Student: A loop tyrosine, touched by all three of the nanobody's CDRs, marks this site on a DUF1934 domain-containing protein from Bacillaceae.

The target is: MSSRSAEQVPVKIRVSTHIYNGKTKDSIEWNGFGQYLEKDNGKYIKYEETAEEGTIKTIIKITENEGLILRSGAVKMRLSFIVNKKRNGSYESPYGTFLVETDTKRMSLELSRESLSAGNFDLLYDLKMQGKSNGTYHMTIDFKEETEQK

The starting nanobody is: QVQLQESGGGLVQTGGSLRLSCKASGRLSDNYVVAWSRQAPGKQREFVASIMLFFDGPYYSGSVKGRFTVSRDNAKETVYLQMNDLKPEDSAVYYCAAGFILQAPSLVSLYQYWGRGTQVTVSS

This is the structural model for those sequences.
């Protein structure tokens, strides 16, 4: 294992999303593996999901002033996050293509770089889809460096 | 909170038809996808069909496309799965599930609400 700023560091990932939709609160959790890297003032969390529709690659890109969730493959998505700003995005799925809008309330990334590469990405935003409110999303991503699997 | 209950399962001969219903106890937001999955003994749960409530847009797995139809009634509390030309391979417990539309339809592990299932048995 290397503690230097390598190209990509393998990590175990837990993605937890709470969705507040009027009177209800819903939760989604995903556990898996991916990569963490730092490049050109940006921090990236990358992972894949396999579905019957094909592979979905997810990249979370975090810079000083902006966060991006980019998905490609079986779904295509571009969500932009700037704290206290509304940002236009897109979501293309097997169901159709939708214009989306994020309204970001909070976004932070906390990292530890000592002997265990671990971090927490925390994102709170309102989402509109086709101009209609789609709820408030609280997404957290916990990741921890994993020893090489071979 | 949403509670889902399936009904309409039973025994049917090859080539026959069944109509499953999924009734929700709470109101389903248009932001949900309602999906059908199935699980045969000794096999993993697999995606069957789904409907995105925002546009009444259906999506089907390849194994059932052309034979099964997913729909909902105008009250938005019940989703149906019409199963035609049934085959012994369709025998399984069928589950109704609901989740948010930002998911790929076949990622059944990410749906938040699940019914208890209804048995479908197709005899040769």
């Amino acid at each position: 294992m290397s503690s230097r700023s390598a190209e990509q560091v393998p990590v175990k990932i837990r993605v937890s999303t709470h969705i507040y939709n009027g009177k209800t609160k819903d939760s989604i959790e995903w556990n898996g593996f991916g990569q963490y890297l730092e490049k050109d003032n940006g921090k990236y969390i990358k992972y894949e999901e396999t579905a019957e529709e094909g592979t979905i690659k997810t990249i979370i890109k975090i810079t000083e002033n902006e966060g991006l969730i980019l998905r490609s493959g079986a779904v295509k998505m571009r969500l932009s996050f700037i704290v206290n700003k509304k940002r236009n995005g897109s979501y293309e799925s097997p169901y159709g293509t939708f214009l989306v809008e994020t309204d970001t309330k909070r976004m932070s990334l906390e990292l530890s770089r000592e002997s265990l590469s671990a971090g927490n990405f925390d994102l709170l935003y309102d989402l509109k889809m086709q101009g209609k409110s789609n709820g408030t999303y609280h997404m957290t991503i916990d990741f921890k460096e994993e020893t090489e699997q071979k | 909170q949403v509670q889902l209950q399936e009904s309409g399962g039973g025994l049917v001969q090859t080539g026959g038809s069944l109509r499953l219903s999924c009734k929700a106890s709470g109101r389903l937001s248009d932001n949900y996808v309602v999906a059908w999955s199935r699980q045969a003994p000794g096999k993993q749960r697999e995606f069957v069909a789904s409907i995105m409530l925002f546009f009444d847009g259906p999506y089907y797995s390849g194994s059932v496309k052309g034979r099964f139809t997913v729909s909902r009634d105008n009250a938005k509390e019940t989703v149906y799965l019409q199963m035609n030309d049934l085959k012994p391979e369709d025998s399984a417990v069928y589950y109704c599930a609901a989740g948010f539309i930002l998911q790929a339809p076949s990622l059944v592990s990410l749906y938040q609400y699940w019914g208890r299932g209804t048995q479908v048995t197709v005899s040769s």

Tutor: That is target Tyr95, numbering each chain sequentially rather than by an antibody scheme. All structures and binding effects here are computed, not measured.

Student: True or false: changing binder Phe54 to Leu strengthens binding.

Tutor: True, predicted binding improves greatly, and this becomes the parent sequence. The CDR2 phenylalanine lies against target Gln130 and Lys132; leucine meets Met129 and Lys132, with a hydrogen bond from its backbone to the lysine. The pose shifts, so the smaller side chain may let the whole binder settle better.

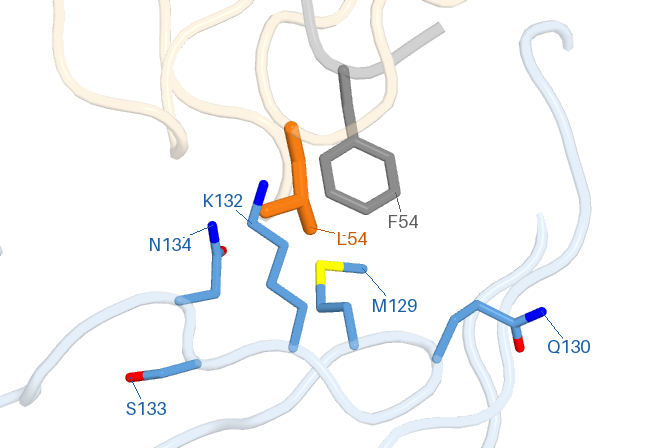
Phe54 to Leu, old side chain gray and new orange, with target Met129, Gln130 and Lys132 in blue. Throughout, dashed lines are the polar contacts of just the one model drawn; the text counts only contacts that most of the models share.

Student: Is the Tyr32 to Phe mutant better, worse or tied?

Tutor: A predicted tie, so the parent sequence stays. Without its hydroxyl, this CDR1 ring loses a hydrogen bond to target Asp26 and only grazes it. That bond appears dispensable.

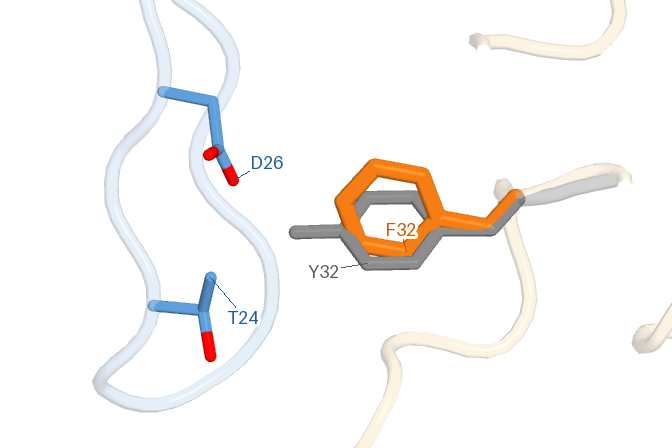
Tyr32 to Phe, with target Thr24 and Asp26.

Student: Should Tyr32 to His, Ser109 to Asp and Tyr111 to Lys together keep, gain or lose binding?

Tutor: They are expected to lose heavily, and no reliable pose emerges. In CDR3, Ser109 hydrogen-bonds to target Glu53, while Tyr111 has no stable contact. Aspartate might repel that glutamate, but the changes cannot be separated.

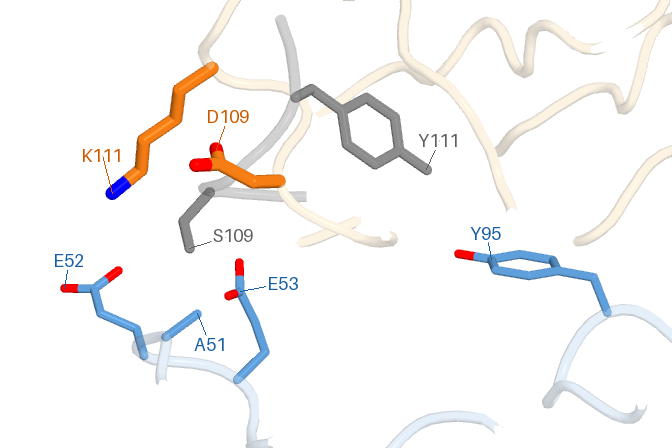
Ser109 to Asp and Tyr111 to Lys, laid onto the earlier pose, with target Glu52, Glu53 and Tyr95.

Student: Does Ser50 to Lys with Leu102 to Ile help or hurt?

Tutor: It hurts badly in the prediction, leaving the binder's placement uncertain. Ser50 in CDR2 brushes target Tyr95, and Leu102 in CDR3 nestles against target Met77, Leu127 and Tyr137. Either a long, charged side chain or altered branching could spoil the fit.

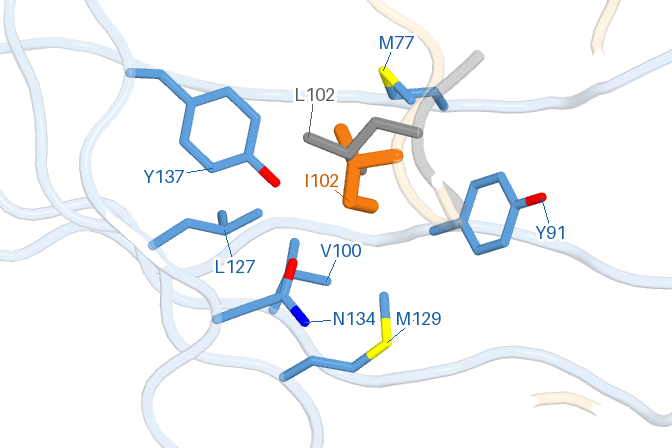
Leu102 to Ile, with target Met77, Leu127 and Tyr137.

Student: Weaker or stronger with Ser109 to Gly?

Tutor: Much weaker, as modelled. The backbone still bonds to target Glu53, but the side-chain hydrogen bond disappears. The hydroxyl probably matters, and glycine may also loosen the loop.

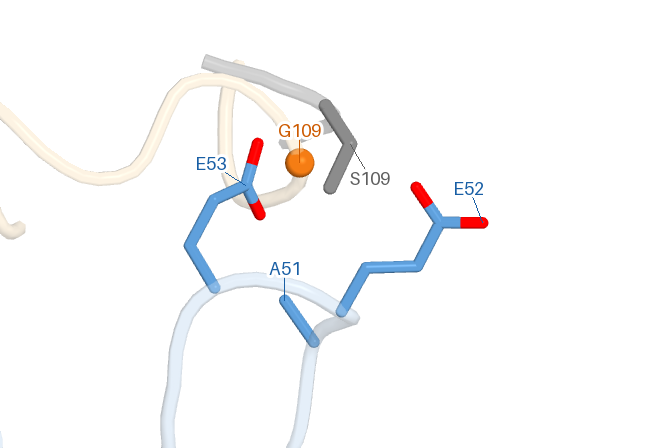
Ser109 to Gly, with target Ala51, Glu52 and Glu53.

Student: True or false: combining Ser50 to Ala, Val108 to Ile and Tyr113 to Arg strengthens binding.

Tutor: False; predicted binding weakens. Position 50 loses its light touch on target Tyr95, while 108 keeps its backbone bond to target Glu53. At 113 in CDR3, a salt bridge to target Asp26 replaces tyrosine's packing and hydrogen bond. A new charge pair evidently guarantees no net gain.

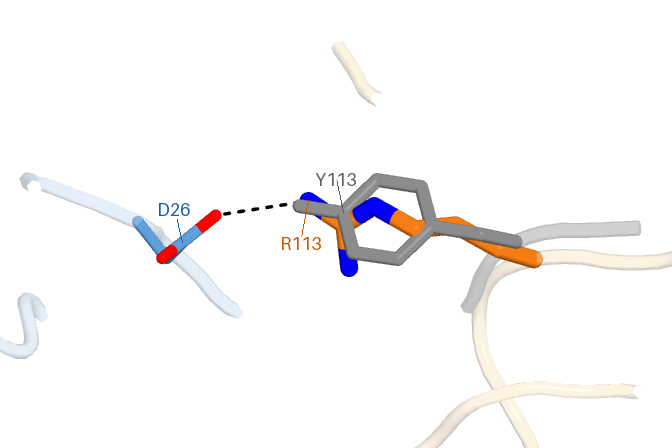
Tyr113 to Arg, with target Asp26.

Student: Better, worse or tied for Ser50 to Thr?

Tutor: Far worse by prediction, with no dependable pose. Serine's faint contact with target Tyr95 does not explain that; perhaps there is no room for an extra methyl group.

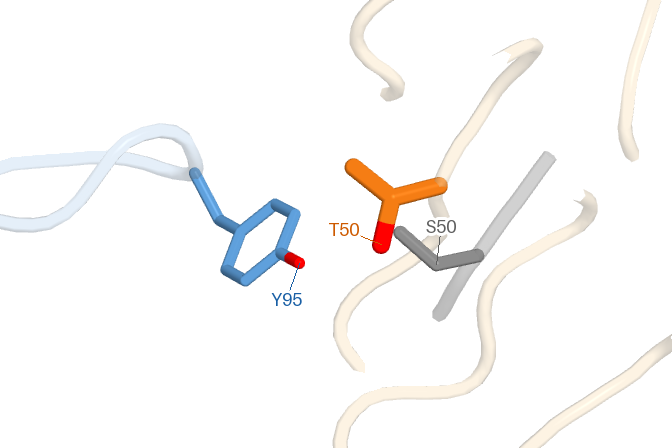
Ser50 to Thr, with target Tyr95.

Student: Is Ser50 to Asn with Leu54 to Ser likely to keep, gain or lose binding?

Tutor: A large loss is expected, and the complex cannot be modelled confidently. Serine lacks leucine's greasy surface for target Met129 and Lys132, while asparagine again enlarges position 50. Either could be responsible.

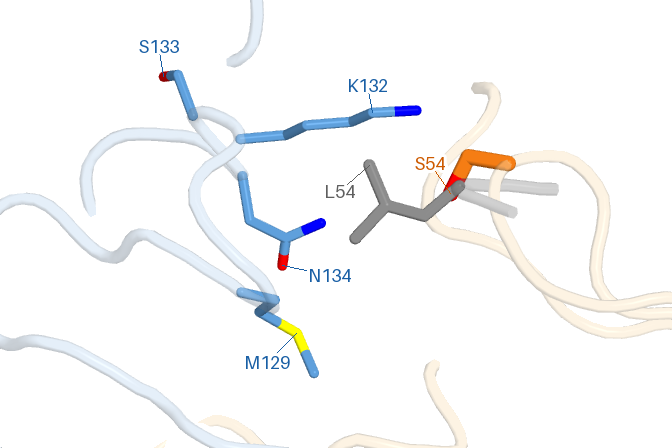
Leu54 to Ser, with target Met129 and Lys132.

Student: Do Phe100 to Val, Leu102 to Phe and Ser109 to Thr help or hurt?

Tutor: These CDR3 changes are predicted to hurt. The pose shifts, and binder position 100 trades target Ile28 for Tyr137. Phe102 adds target Leu79, Tyr91 and Met129, but Thr109 lets go of Glu53. Broader packing in one place may not repay losses elsewhere.

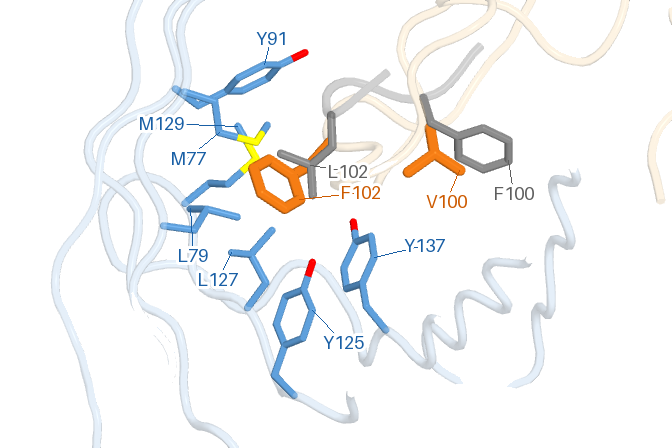
Leu102 to Phe and Phe100 to Val, with target Met77, Leu79, Tyr91 and Tyr137.

Student: Weaker or stronger with Tyr113 to Glu?

Tutor: Far weaker in the prediction, without a trustworthy pose. Tyrosine rests on target Asp26 and hydrogen-bonds to it; glutamate would plausibly repel it.

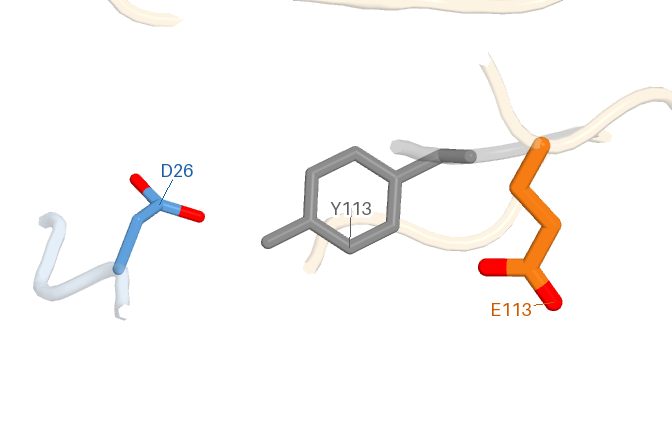
Tyr113 to Glu, laid onto the earlier pose, with target Asp26.

Student: True or false: Val33 to Thr with Leu107 to Phe strengthens binding.

Tutor: True, predicted binding improves, and both changes enter the parent sequence. Thr33 in CDR1 skims target Tyr95, where valine has no steady contact. Phe107 in CDR3 keeps leucine's contacts with target Glu53, Gly54, Ile56 and Ala74, and adds Thr55. The ring may cover that patch better, though neither change is tested alone.

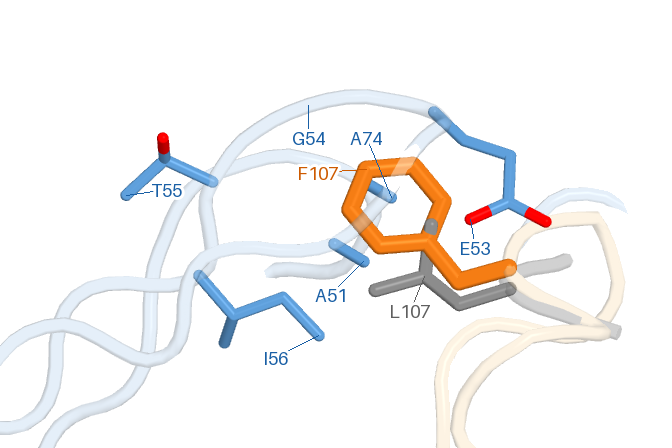
Leu107 to Phe, with target Glu53, Gly54, Thr55, Ile56 and Ala74.

Student: How would you tag Tyr32 to Asn: better, worse or tie?

Tutor: Worse, as computed. Asparagine loses touch with target Asp26, and binder Ser29 loses target Asn21 and Thr24. Since phenylalanine is tolerated, the ring may help position CDR1.

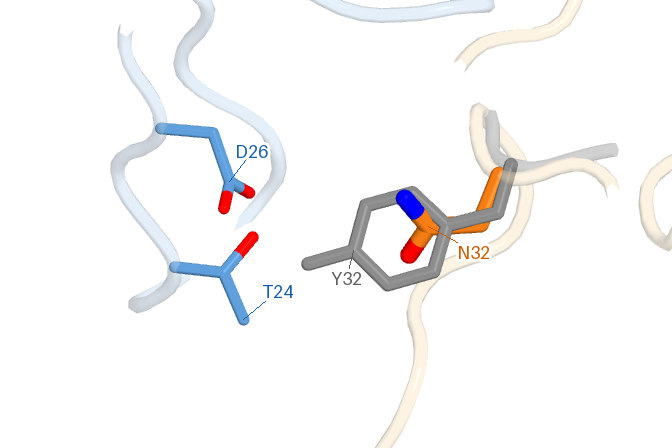
Tyr32 to Asn, with target Thr24 and Asp26.

Student: Would Asn31 to Tyr, Tyr59 to Thr and Val108 to Pro keep, gain or lose binding?

Tutor: They are predicted to lose a great deal, with no convincing pose. In the parent sequence, Asn31 touches target Asn21 and Asn134, Tyr59 covers target Pro94 and Tyr95, and Val108's backbone bonds to target Glu53. Added bulk, a lost ring or proline's missing amide hydrogen could each contribute.

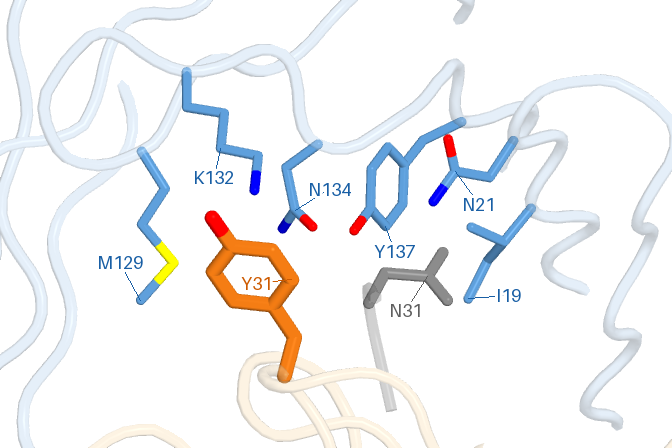
Asn31 to Tyr, with target Asn21 and Asn134.

Student: Do Phe55 to Leu, Gly57 to Leu and Leu102 to Phe help or hurt?

Tutor: They help predicted binding, and all join the parent sequence. In CDR2, Leu55 keeps target Phe98, Met129 and Gln130 but drops Lys132. Leu57 reaches target Phe98, whereas glycine only grazes Tyr95. Position 102 moves from target Met77, Tyr91 and Leu127 to Ile19, Ile28 and Tyr137. The hydrophobic fit may improve overall, but Phe102 also appears in a losing mutant, so the credit belongs to the set.

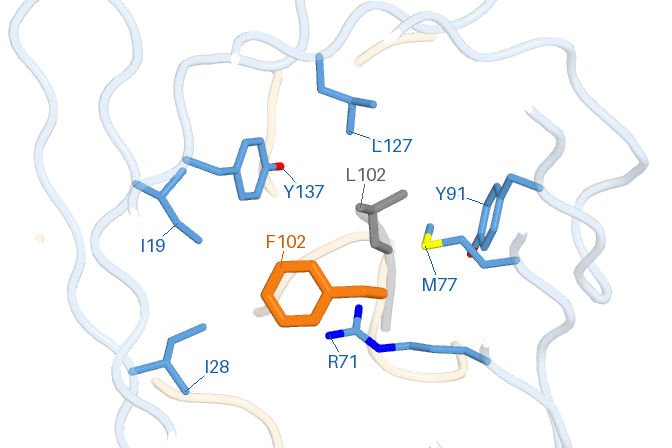
Leu102 to Phe, with target Ile19, Ile28, Met77, Tyr91 and Tyr137.

Student: Weaker or stronger with Ser29 to Thr, Leu54 to Phe and Ser109 to Arg?

Tutor: Weaker, as predicted. Position 29 switches its hydrogen bond from target Asn21 to Asp26, and Phe54 adds target Ser133 and a backbone bond to Lys132. Arg109 forms a salt bridge with target Glu52 but abandons Glu53. Earlier single changes cast suspicion on 54 and 109, without settling the cause.

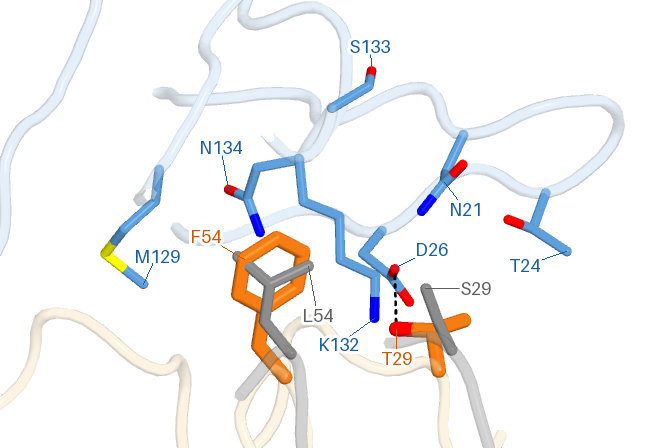
Leu54 to Phe and Ser29 to Thr, with target Asn21, Asp26, Met129 and Lys132.

Student: Which design is best overall?

Tutor: The one carrying Thr33, Leu54, Leu55, Leu57, Phe102 and Phe107. It has a confidently modelled interface and is predicted to bind far better than the start.

Its sequence is: QVQLQESGGGLVQTGGSLRLSCKASGRLSDNYTVAWSRQAPGKQREFVASIMLLLDLPYYSGSVKGRFTVSRDNAKETVYLQMNDLKPEDSAVYYCAAGFIFQAPSFVSLYQYWGRGTQVTVSS

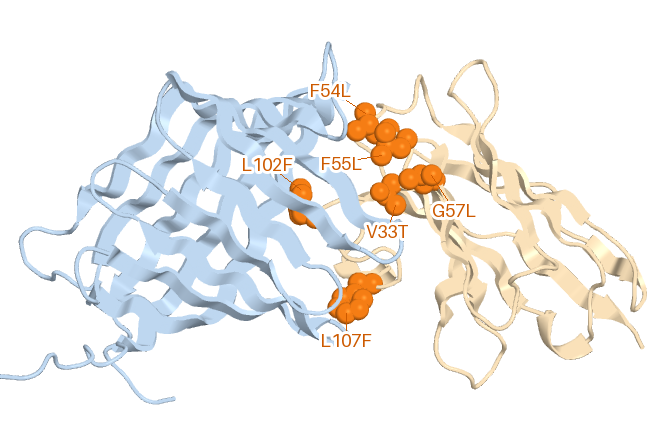
The final complex, target pale blue and binder pale orange, with side chains that differ from the start as orange spheres.

Student: What does this target want from a binder?

Tutor: The predictions favor hydrophobic packing flanked by neutral hydrogen-bond donors. In CDR2, that means leucine at 54 against target Met129, aliphatic side chains around target Phe98, and Tyr59 over target Pro94 and Tyr95. In CDR3, the best design has rings at 100 and 102 against target Ile19 and Ile28, and at 107 beside Ile56.

Facing the target's acids, the predictions favor serine at 109 for Glu53, and a ring at 32 and tyrosine at 113 for Asp26. They argue against placing negative charge beside those acids or enlarging binder Ser50, and neither mutant that trades these hydrogen bonds for an arginine salt bridge comes out ahead.